# Side-chain replacements in a minibinder against a DUF4376 domain-containing protein

The target is a DUF4376 domain-containing protein from Rhodobacterales.

Target sequence: MSNIDMSQIITAEDKAAAEQASRKAGLFAERERRLAAGTTFNLSFGPLPMQGRPQDQATITALLQLANMRITAEDTSPLTFRDAVNTIHSLSPTEMIEAATAGMAWVEAVMAASWALVDSGDIPADYTDDAHWPA

Starting binder sequence: SLREQIEAVIEEAARFDPAFGRALQFFFDNFSKGPEGRERARRLYEAIQAAPSPKEQIQKFVEFMQALSSEQ

This is the structural model for those sequences.
Amino acid sequence: MSNIDMSQIITAEDKAAAEQASRKAGLFAERERRLAAGTTFNLSFGPLPMQGRPQDQATITALLQLANMRITAEDTSPLTFRDAVNTIHSLSPTEMIEAATAGMAWVEAVMAASWALVDSGDIPADYTDDAHWPA
Amino acid sequence: SLREQIEAVIEEAARFDPAFGRALQFFFDNFSKGPEGRERARRLYEAIQAAPSPKEQIQKFVEFMQALSSEQ
């Protein structure tokens, strides 16, 4: 019977765990980088580049609420939205809702992509590959 | 105290609109630290207190946040 070297087994397990912890930290950094870079949506009124940083998420949530309040009040007054490249848009309440809905869905998809990799139990070395992330 | 005043503003905002309360809580937790952060918090608090209605408070918040985003 061969004797397994327990010190070598523990060392290999320590290296594997350290590599996964490193990949997890890198994965979350990559997620935040993608949220900050944002994406461009092809909406009914044209392309709209939007960012998904936490502050952008807070802003879009507030804009969504303002748009809903205007719809309820039958107020068609446009809302001002500044996009990811600092272009100013004047959006109807319906257009604002379309943009906010697309942006929030994309943020959810980016978050879900990161959790799918974490929950797989083996974060791949190529976790930064675009194939793992929404467009 | 300013902390107590901020907490009251957040609570009132949440009673009107839970999402707005959460947005304010997020801002004050993440963007009110350090000397510049405390000044940002004071400016936003004063703008919200000057607004005549909850709708205008949300509008002021959006304007503030979009100005902050342009500095990034």
């Amino acid at each position: 019977m061969s004797n397994i070297d327990m010190s070598q087994i523990i060392t290999a397990e320590d290296k594997a765990a350290a590599e996964q912890a490193s990949r997890k930290a890198g994965l979350f950094a990559e997620r935040e980088r993608r949220l900050a870079a944002g994406t461009t949506f092809n909406l009914s009124f044209g392309p709209l580049p939007m960012q998904g940083r936490p502050q952008d998420q807070a802003t879009i949530t507030a804009l969504l609420q303002l748009a809903n309040m205007r719809i309820t009040a039958e107020d068609t007054s446009p809302l001002t939205f500044r996009d990811a490249v600092n272009t100013i848009h004047s959006l109807s309440p319906t257009e604002m809702i379309e943009a906010a809905t697309a942006g929030m869905a994309w943020v959810e998809a980016v978050m879900a992509a990161s959790w799918a990799l974490v929950d797989s139990g083996d974060i791949p070395a190529d976790y930064t590959d675009d194939a793992h992330w929404p467009a | 105290s300013l902390r107590e005043q901020i907490e009251a503003v957040i609570e009132e905002a949440a009673r009107f609109d839970p999402a707005f309360g959460r947005a304010l809580q997020f801002f004050f937790d993440n963007f009110s630290k350090g000397p510049e952060g405390r000044e940002r918090a004071r400016r936003l608090y004063e703008a919200i207190q000057a607004a005549p209605s909850p709708k205008e408070q949300i509008q002021k918040f959006v304007e503030f946040m979009q100005a902050l985003s342009s500095e990034q």

All structures and effects on binding described here are computed, not measured.

## Helix contacts and the binder's C-terminus

Step 1 makes the binder replacements F16L/I58A, and the variant comes out behind in the prediction. In the starting design, F16 on helix 1 rests against target M69, while I58 on helix 4 meets target A62 and L66. The variant has no reliable placement on the target. Both replacements remove hydrophobic surface, a plausible cause, although this step cannot separate their effects.

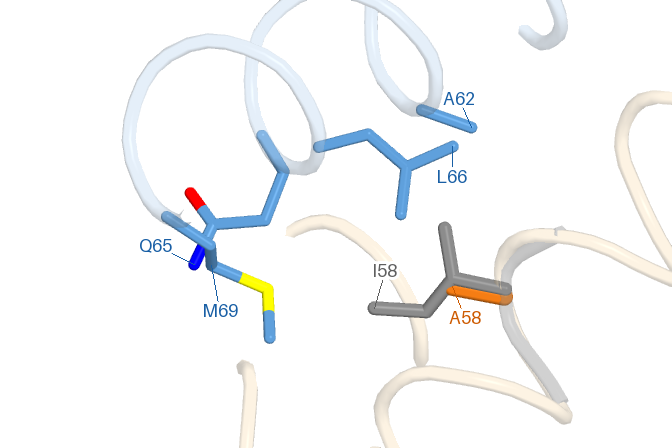
Binder replacement I58A is overlaid on the earlier pose, with the old side chain gray, the new one orange and target A62, Q65, L66 and M69 blue. Throughout, dashed lines are the polar contacts of just the one model drawn; a bond that most other predictions lack is treated as absent in the text.

In step 2, A67Q/Q72S leaves the modelled interface about as good as before. Binder position 67, on helix 4, makes no lasting contact as either residue. Terminal Q72 only grazes target R53 and Q55, whereas S72 forms a hydrogen bond to R53. A bond from a presumably mobile chain end may be worth little, and the starting design remains the running best.

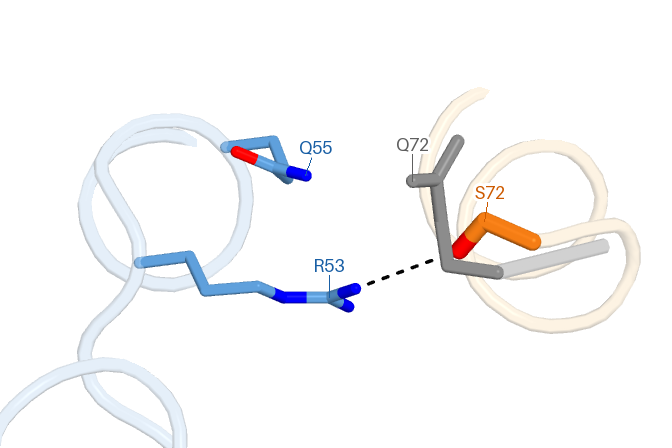
Binder replacement Q72S is shown with target R53 and Q55.

F16M/Q72H, in step 3, comes out roughly level with the running best and is not kept. The contact between binder F16 and target M69 disappears, and neither M16 nor H72 engages the target steadily. The aromatic ring at position 16 therefore seems dispensable here.

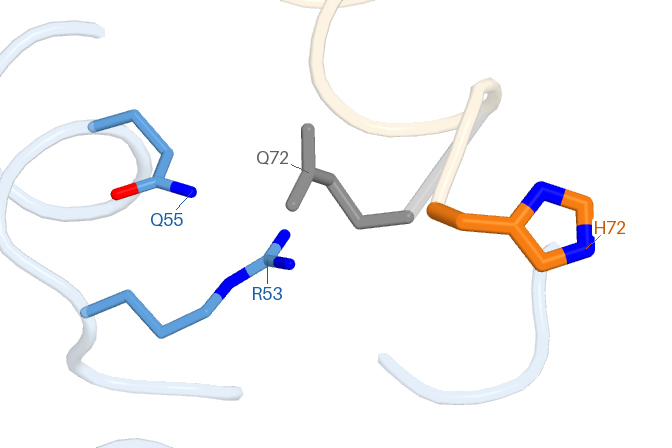
Binder replacement Q72H appears beside target R53 and Q55.

With D17N/V62I in step 4, the modelled interface deteriorates. Binder D17, in the loop after helix 1, touches and hydrogen-bonds to target Q65, and V62 on helix 4 fits against target A62 and L63. No dependable pose emerges for the variant. Either the lost charge in the loop or an extra methyl group in a close-fitting site could be responsible.

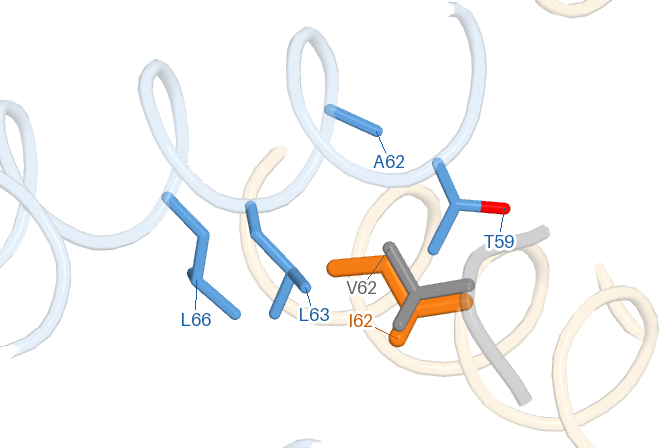
Binder replacement V62I is shown among target T59, A62, L63 and L66.

Step 5 introduces M65F/Q72M, which falls behind in the prediction. Binder M65 on helix 4 lies against target Q55 and T59, while Q72 is peripheral. A rigid ring may fit this polar patch less well than flexible methionine, but the variant's placement is uncertain and neither replacement is tested alone.

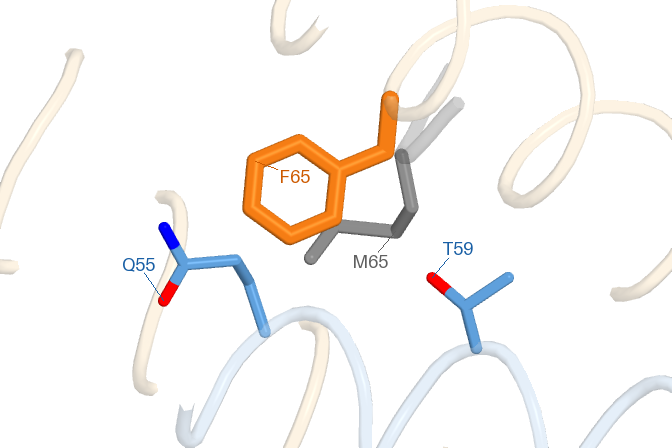
Binder replacement M65F is drawn with target Q55 and T59.

In step 6, D17N/S70E comes out behind the running best. The original binder residues contact separate sites, D17 at target Q65 and S70, late in helix 4, at target R82. Glutamate could in principle pair with that arginine, but there is no trustworthy pose to show such a pairing. D17N is shared with step 4, which casts suspicion on it without isolating it.

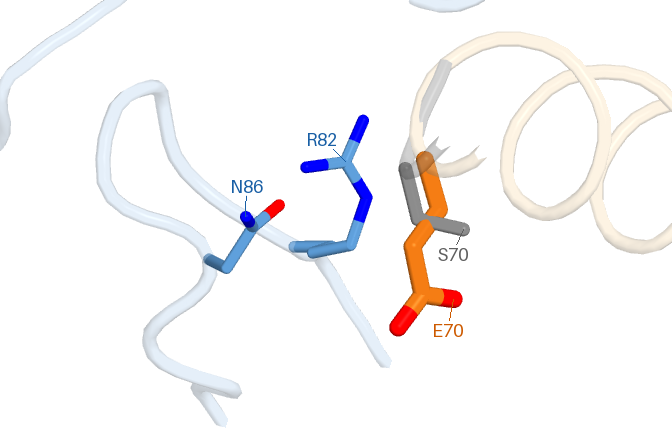
Binder replacement S70E is shown near target R82 and N86.

## The contact faces of helices 2 and 4

Step 7 tests K55W alone, and the modelled interface deteriorates. Binder K55, early in helix 4, leans on target M69 and forms a salt bridge with target D75, although it also sits near the positive charge of target R70. Tryptophan removes both the attraction and the repulsion, and leaves the binder without a well-defined pose. Its large ring may simply fit poorly here.

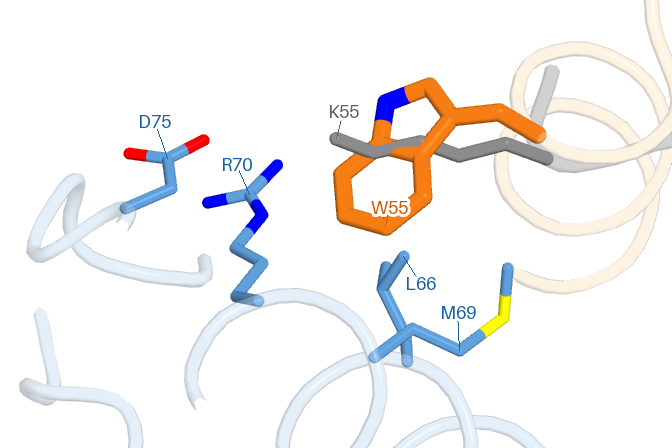
Binder replacement K55W appears with target L66, M69, R70 and D75.

F26S/Q72I, in step 8, trails the running best in the prediction. Binder F26 on helix 2 covers target P54, Q55 and A58, a surface that a small, polar serine is unlikely to span. The variant cannot be placed with confidence. Since position 72 has tolerated other residues, the lost ring is the likelier cause.

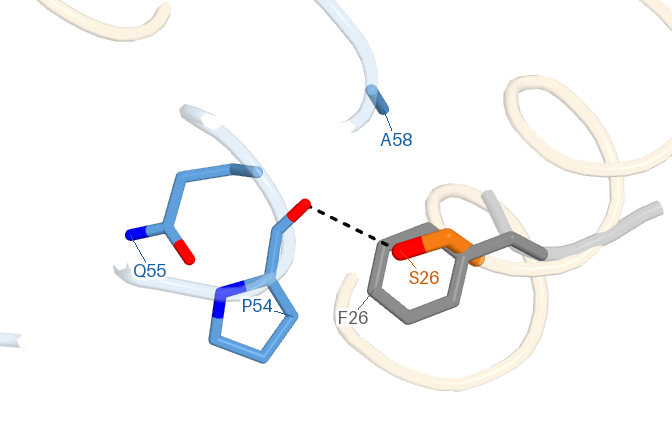
Binder replacement F26S is shown against target P54, Q55 and A58.

Step 9 combines F16M/F26L, with little net change in the prediction. M16 again gives up the contact with target M69, while L26 reaches target Q57 and A58. Binder A23 and N30 pick up contacts with target A58 and P54, respectively, and binder M65 loses target T59. Leucine and its neighbours appear able to stand in for the ring, but the pair is not carried forward.

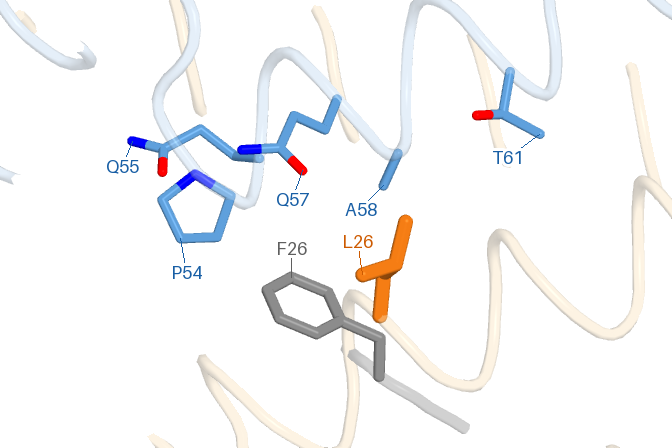
Binder replacement F26L is drawn with target P54, Q55, Q57, A58 and T61.

In step 10, I58A by itself comes out behind. Alanine lacks most of the side chain that meets target A62 and L66, and no reliable complex is predicted. This replacement is enough to account for the direction of step 1, and it suggests that binder position 58 needs hydrophobic bulk.

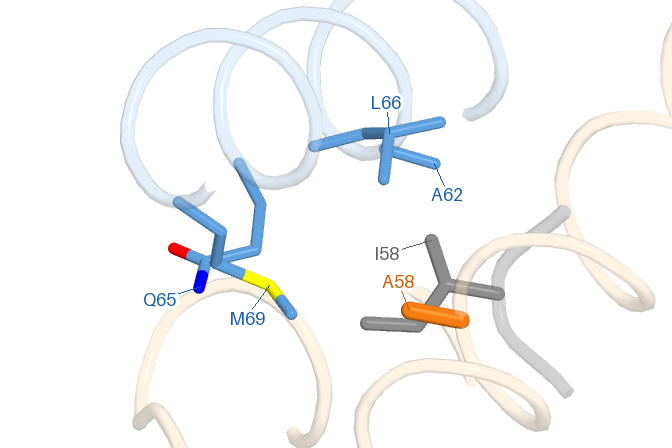
Binder replacement I58A is shown with target A62, Q65, L66 and M69.

Step 11 applies D17T/F26D, and the modelled interface deteriorates. The replacements alter both the loop contact with target Q65 and the helix 2 contact with target P54, Q55 and A58, leaving the pose unresolved. A carboxylate would probably be costly to bury against proline and alanine, although threonine at position 17 may also contribute.

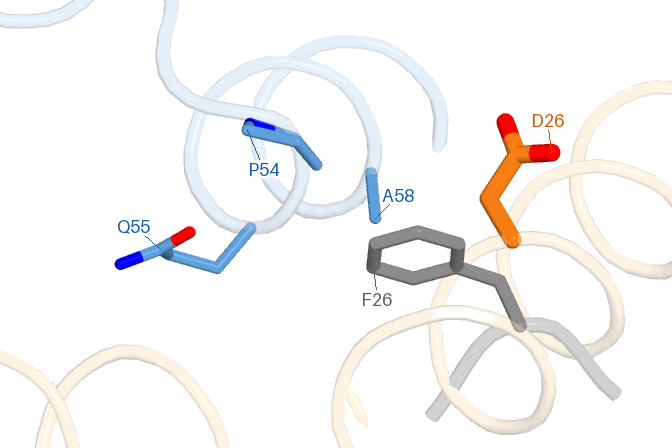
Binder replacement F26D appears beside target P54, Q55 and A58.

Q66F, in step 12, puts the design behind in the prediction. Binder Q66 on helix 4 touches target T59 and hydrogen-bonds to the backbone of target T80 and R82, in a strand. A phenylalanine side chain cannot make those bonds and needs more room, which may explain why the variant finds no convincing placement. The starting design is still the running best.

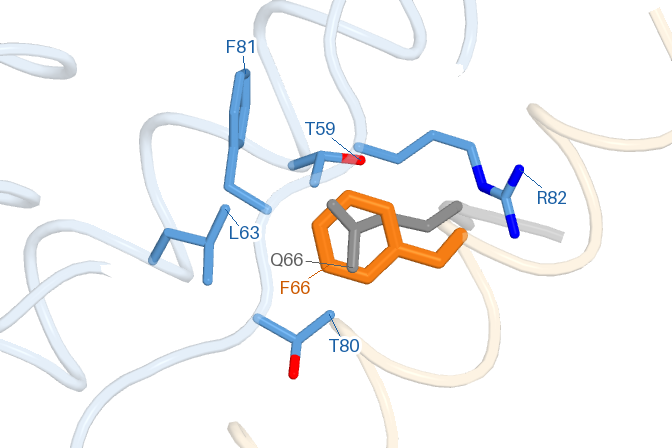
Binder replacement Q66F is shown with target T59, L63, T80, F81 and R82.

## Helix 1 and the span of helix 4

With K55I/S70A in step 13, the modelled interface improves, and the variant becomes the running best. I55 lightly brushes target L66 and M69, giving up the salt bridge to target D75 but also the like charge beside target R70. A70 keeps the contact with target R82, which binder Q66 now also lies against. Binder D17 loses its hydrogen bond to target Q65, so that bond seems inessential. Relief of repulsion and alanine's preference for helices are both plausible causes, and neither replacement can take sole credit.

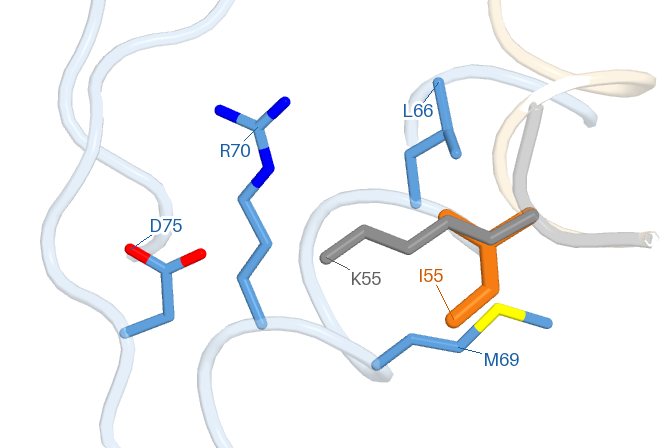
Binder replacement K55I is drawn among target L66, M69, R70 and D75.

Step 14 adds A14F, which comes out ahead in the prediction and is kept. This position on binder helix 1 has no persistent contact with the target before or after, so the contacts do not explain the gain. An effect on the binder's own packing is possible.

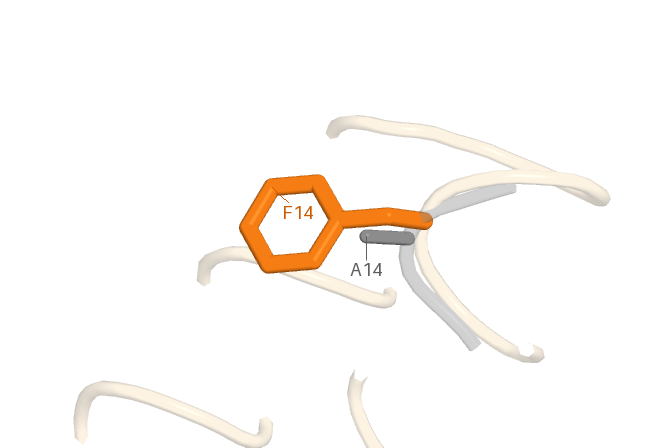
Binder replacement A14F is shown with no target residue close enough to draw.

In step 15, S69Q improves the modelled interface and joins the running best. Binder S69, near the end of helix 4, only skims target R53, Q55 and D56. The longer glutamine lies along target R82 and hydrogen-bonds to the backbone of R82 and D83. This added reach appears to outweigh the loss of contact between binder Q66 and target T59.

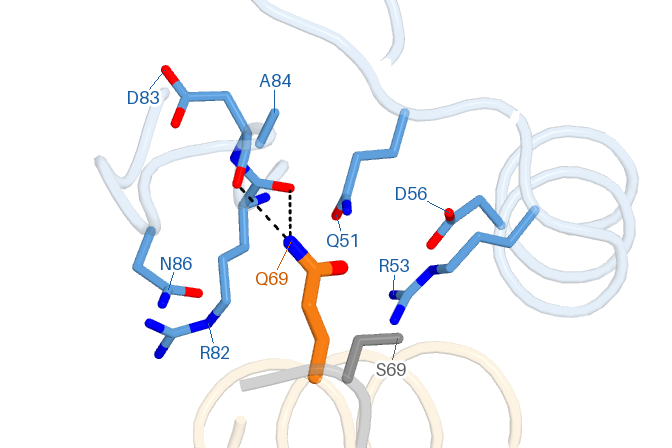
Binder replacement S69Q appears with nearby target residues, including R53, D56, R82 and D83.

F61M/Q69H, in step 16, comes out ahead, and both replacements are carried forward. Binder F61 on helix 4 touches target A62, whereas M61 has no consistent target contact. H69 exchanges the glutamine's backbone bonds for a hydrogen bond to target D56 and a contact with target Q55.

The binder also shifts on the target. Its F16 gains target Q65 and its F20 gains target A62 and Q65, while binder D17, A19 and I58 lose target M69, Q65 and A62, respectively. The benefit may come from the new polar pairing, the reseated aromatic rings or both, and it cannot be assigned to one replacement.

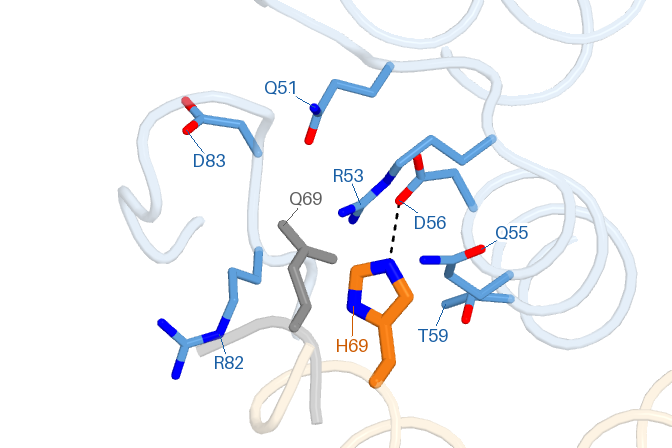
Binder replacement Q69H is shown with surrounding target residues, including Q55, D56, R82 and D83.

## Contacts along the target helix from A58 to R70

Step 17 makes D17P/I55L, and the modelled interface deteriorates sharply. In the running best, binder D17 sits against target Q65, and I55 against target M69 and R70. The variant has no credible pose. Proline restricts the backbone and could distort the loop, while leucine stays hydrophobic but branches differently from isoleucine. Either change could unsettle the fit.

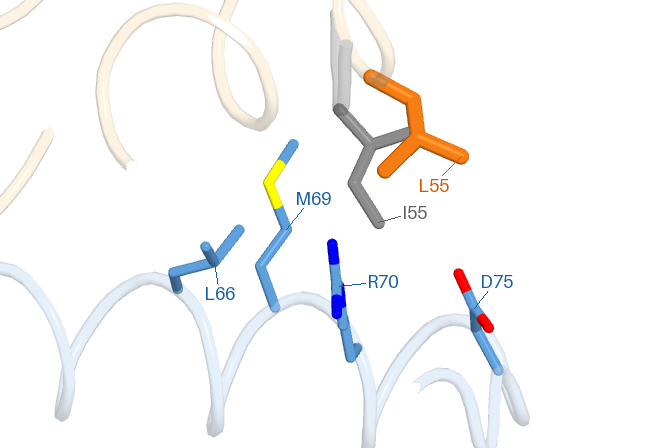
Binder replacement I55L is overlaid on the earlier pose beside target L66, M69, R70 and D75.

In step 18, A23L/Q59M falls far behind in the prediction. Binder A23 on helix 2 meets target A58, and Q59 on helix 4 hydrogen-bonds to target R70. Leucine may be too large for a junction between two alanines, and methionine lacks the amide that bonds to the arginine. The variant's placement is unreliable, and the two explanations remain unseparated.

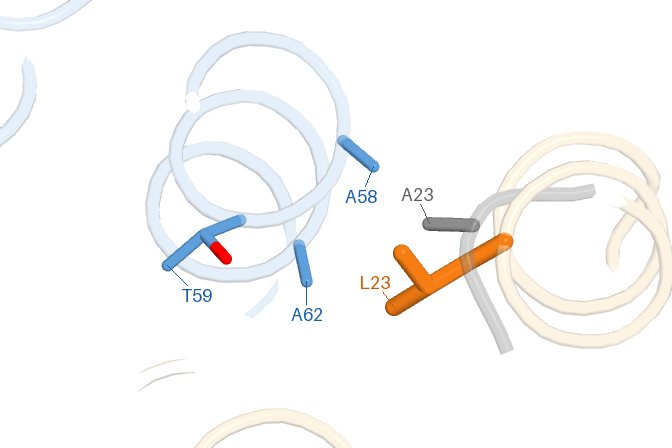
Binder replacement A23L is drawn with target A58, T59 and A62.

Step 19 tests I58Q, which comes out far behind the running best. Binder I58 nestles against the nonpolar side chains of target L66 and M69, and with glutamine no well-defined complex is predicted. Burying a polar amide there is probably unfavorable. Together with I58A, this suggests that the position needs both size and hydrophobic character.

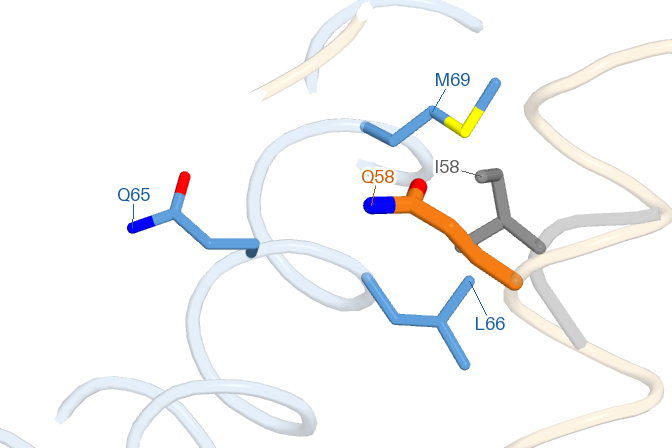
Binder replacement I58Q is overlaid on the earlier pose next to target Q65, L66 and M69.

## The interface as a whole

The best design overall is the one from step 16, carrying A14F/K55I/F61M/S69H/S70A relative to the start. It comes out far ahead of the starting design in the prediction, and its interface is modelled with confidence.

Final binder sequence: SLREQIEAVIEEAFRFDPAFGRALQFFFDNFSKGPEGRERARRLYEAIQAAPSPIEQIQKMVEFMQALHAEQ

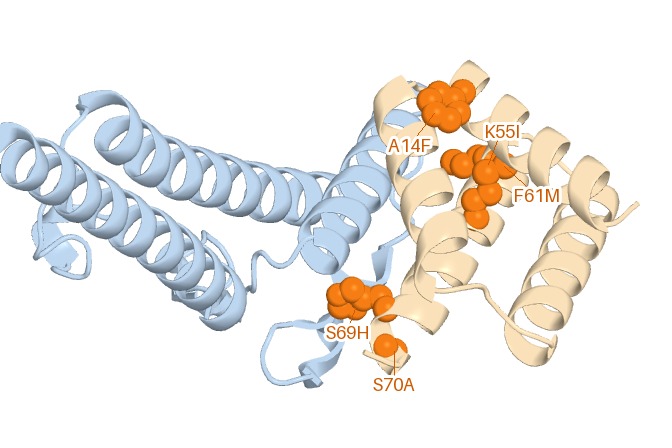
The final complex is shown with the target pale blue, the binder pale orange and the side chains that differ from the start as orange spheres.

The predictions favor a binder that lays a hydrophobic face over target A58, A62, L63, L66 and M69. On binder helix 4, the clearest requirement is a substantial nonpolar residue such as I58, supported by I55, V62 and M65. On helix 2, F26, F27 and F31 together cover target P54, Q55 and A58, with small A23 also meeting A58, and leucine appears tolerable at position 26. Binder F16, D17 and F20 gather around target Q65.

Around this face, the predictions favor polar side chains that reach a partner: binder Q59 to target R70, Q66 to the backbone of target T80, and H69 to target D56. Small A70 sits against target R82. Binder F14 helps without steady target contact, whereas changes at position 72 show no benefit.

Single replacements argue against alanine or glutamine at binder position 58, tryptophan at 55 and phenylalanine at 66. Paired replacements, with less certainty, argue against polar or charged residues at 26, added bulk at 23, 62 or 65, and replacing D17 or Q59.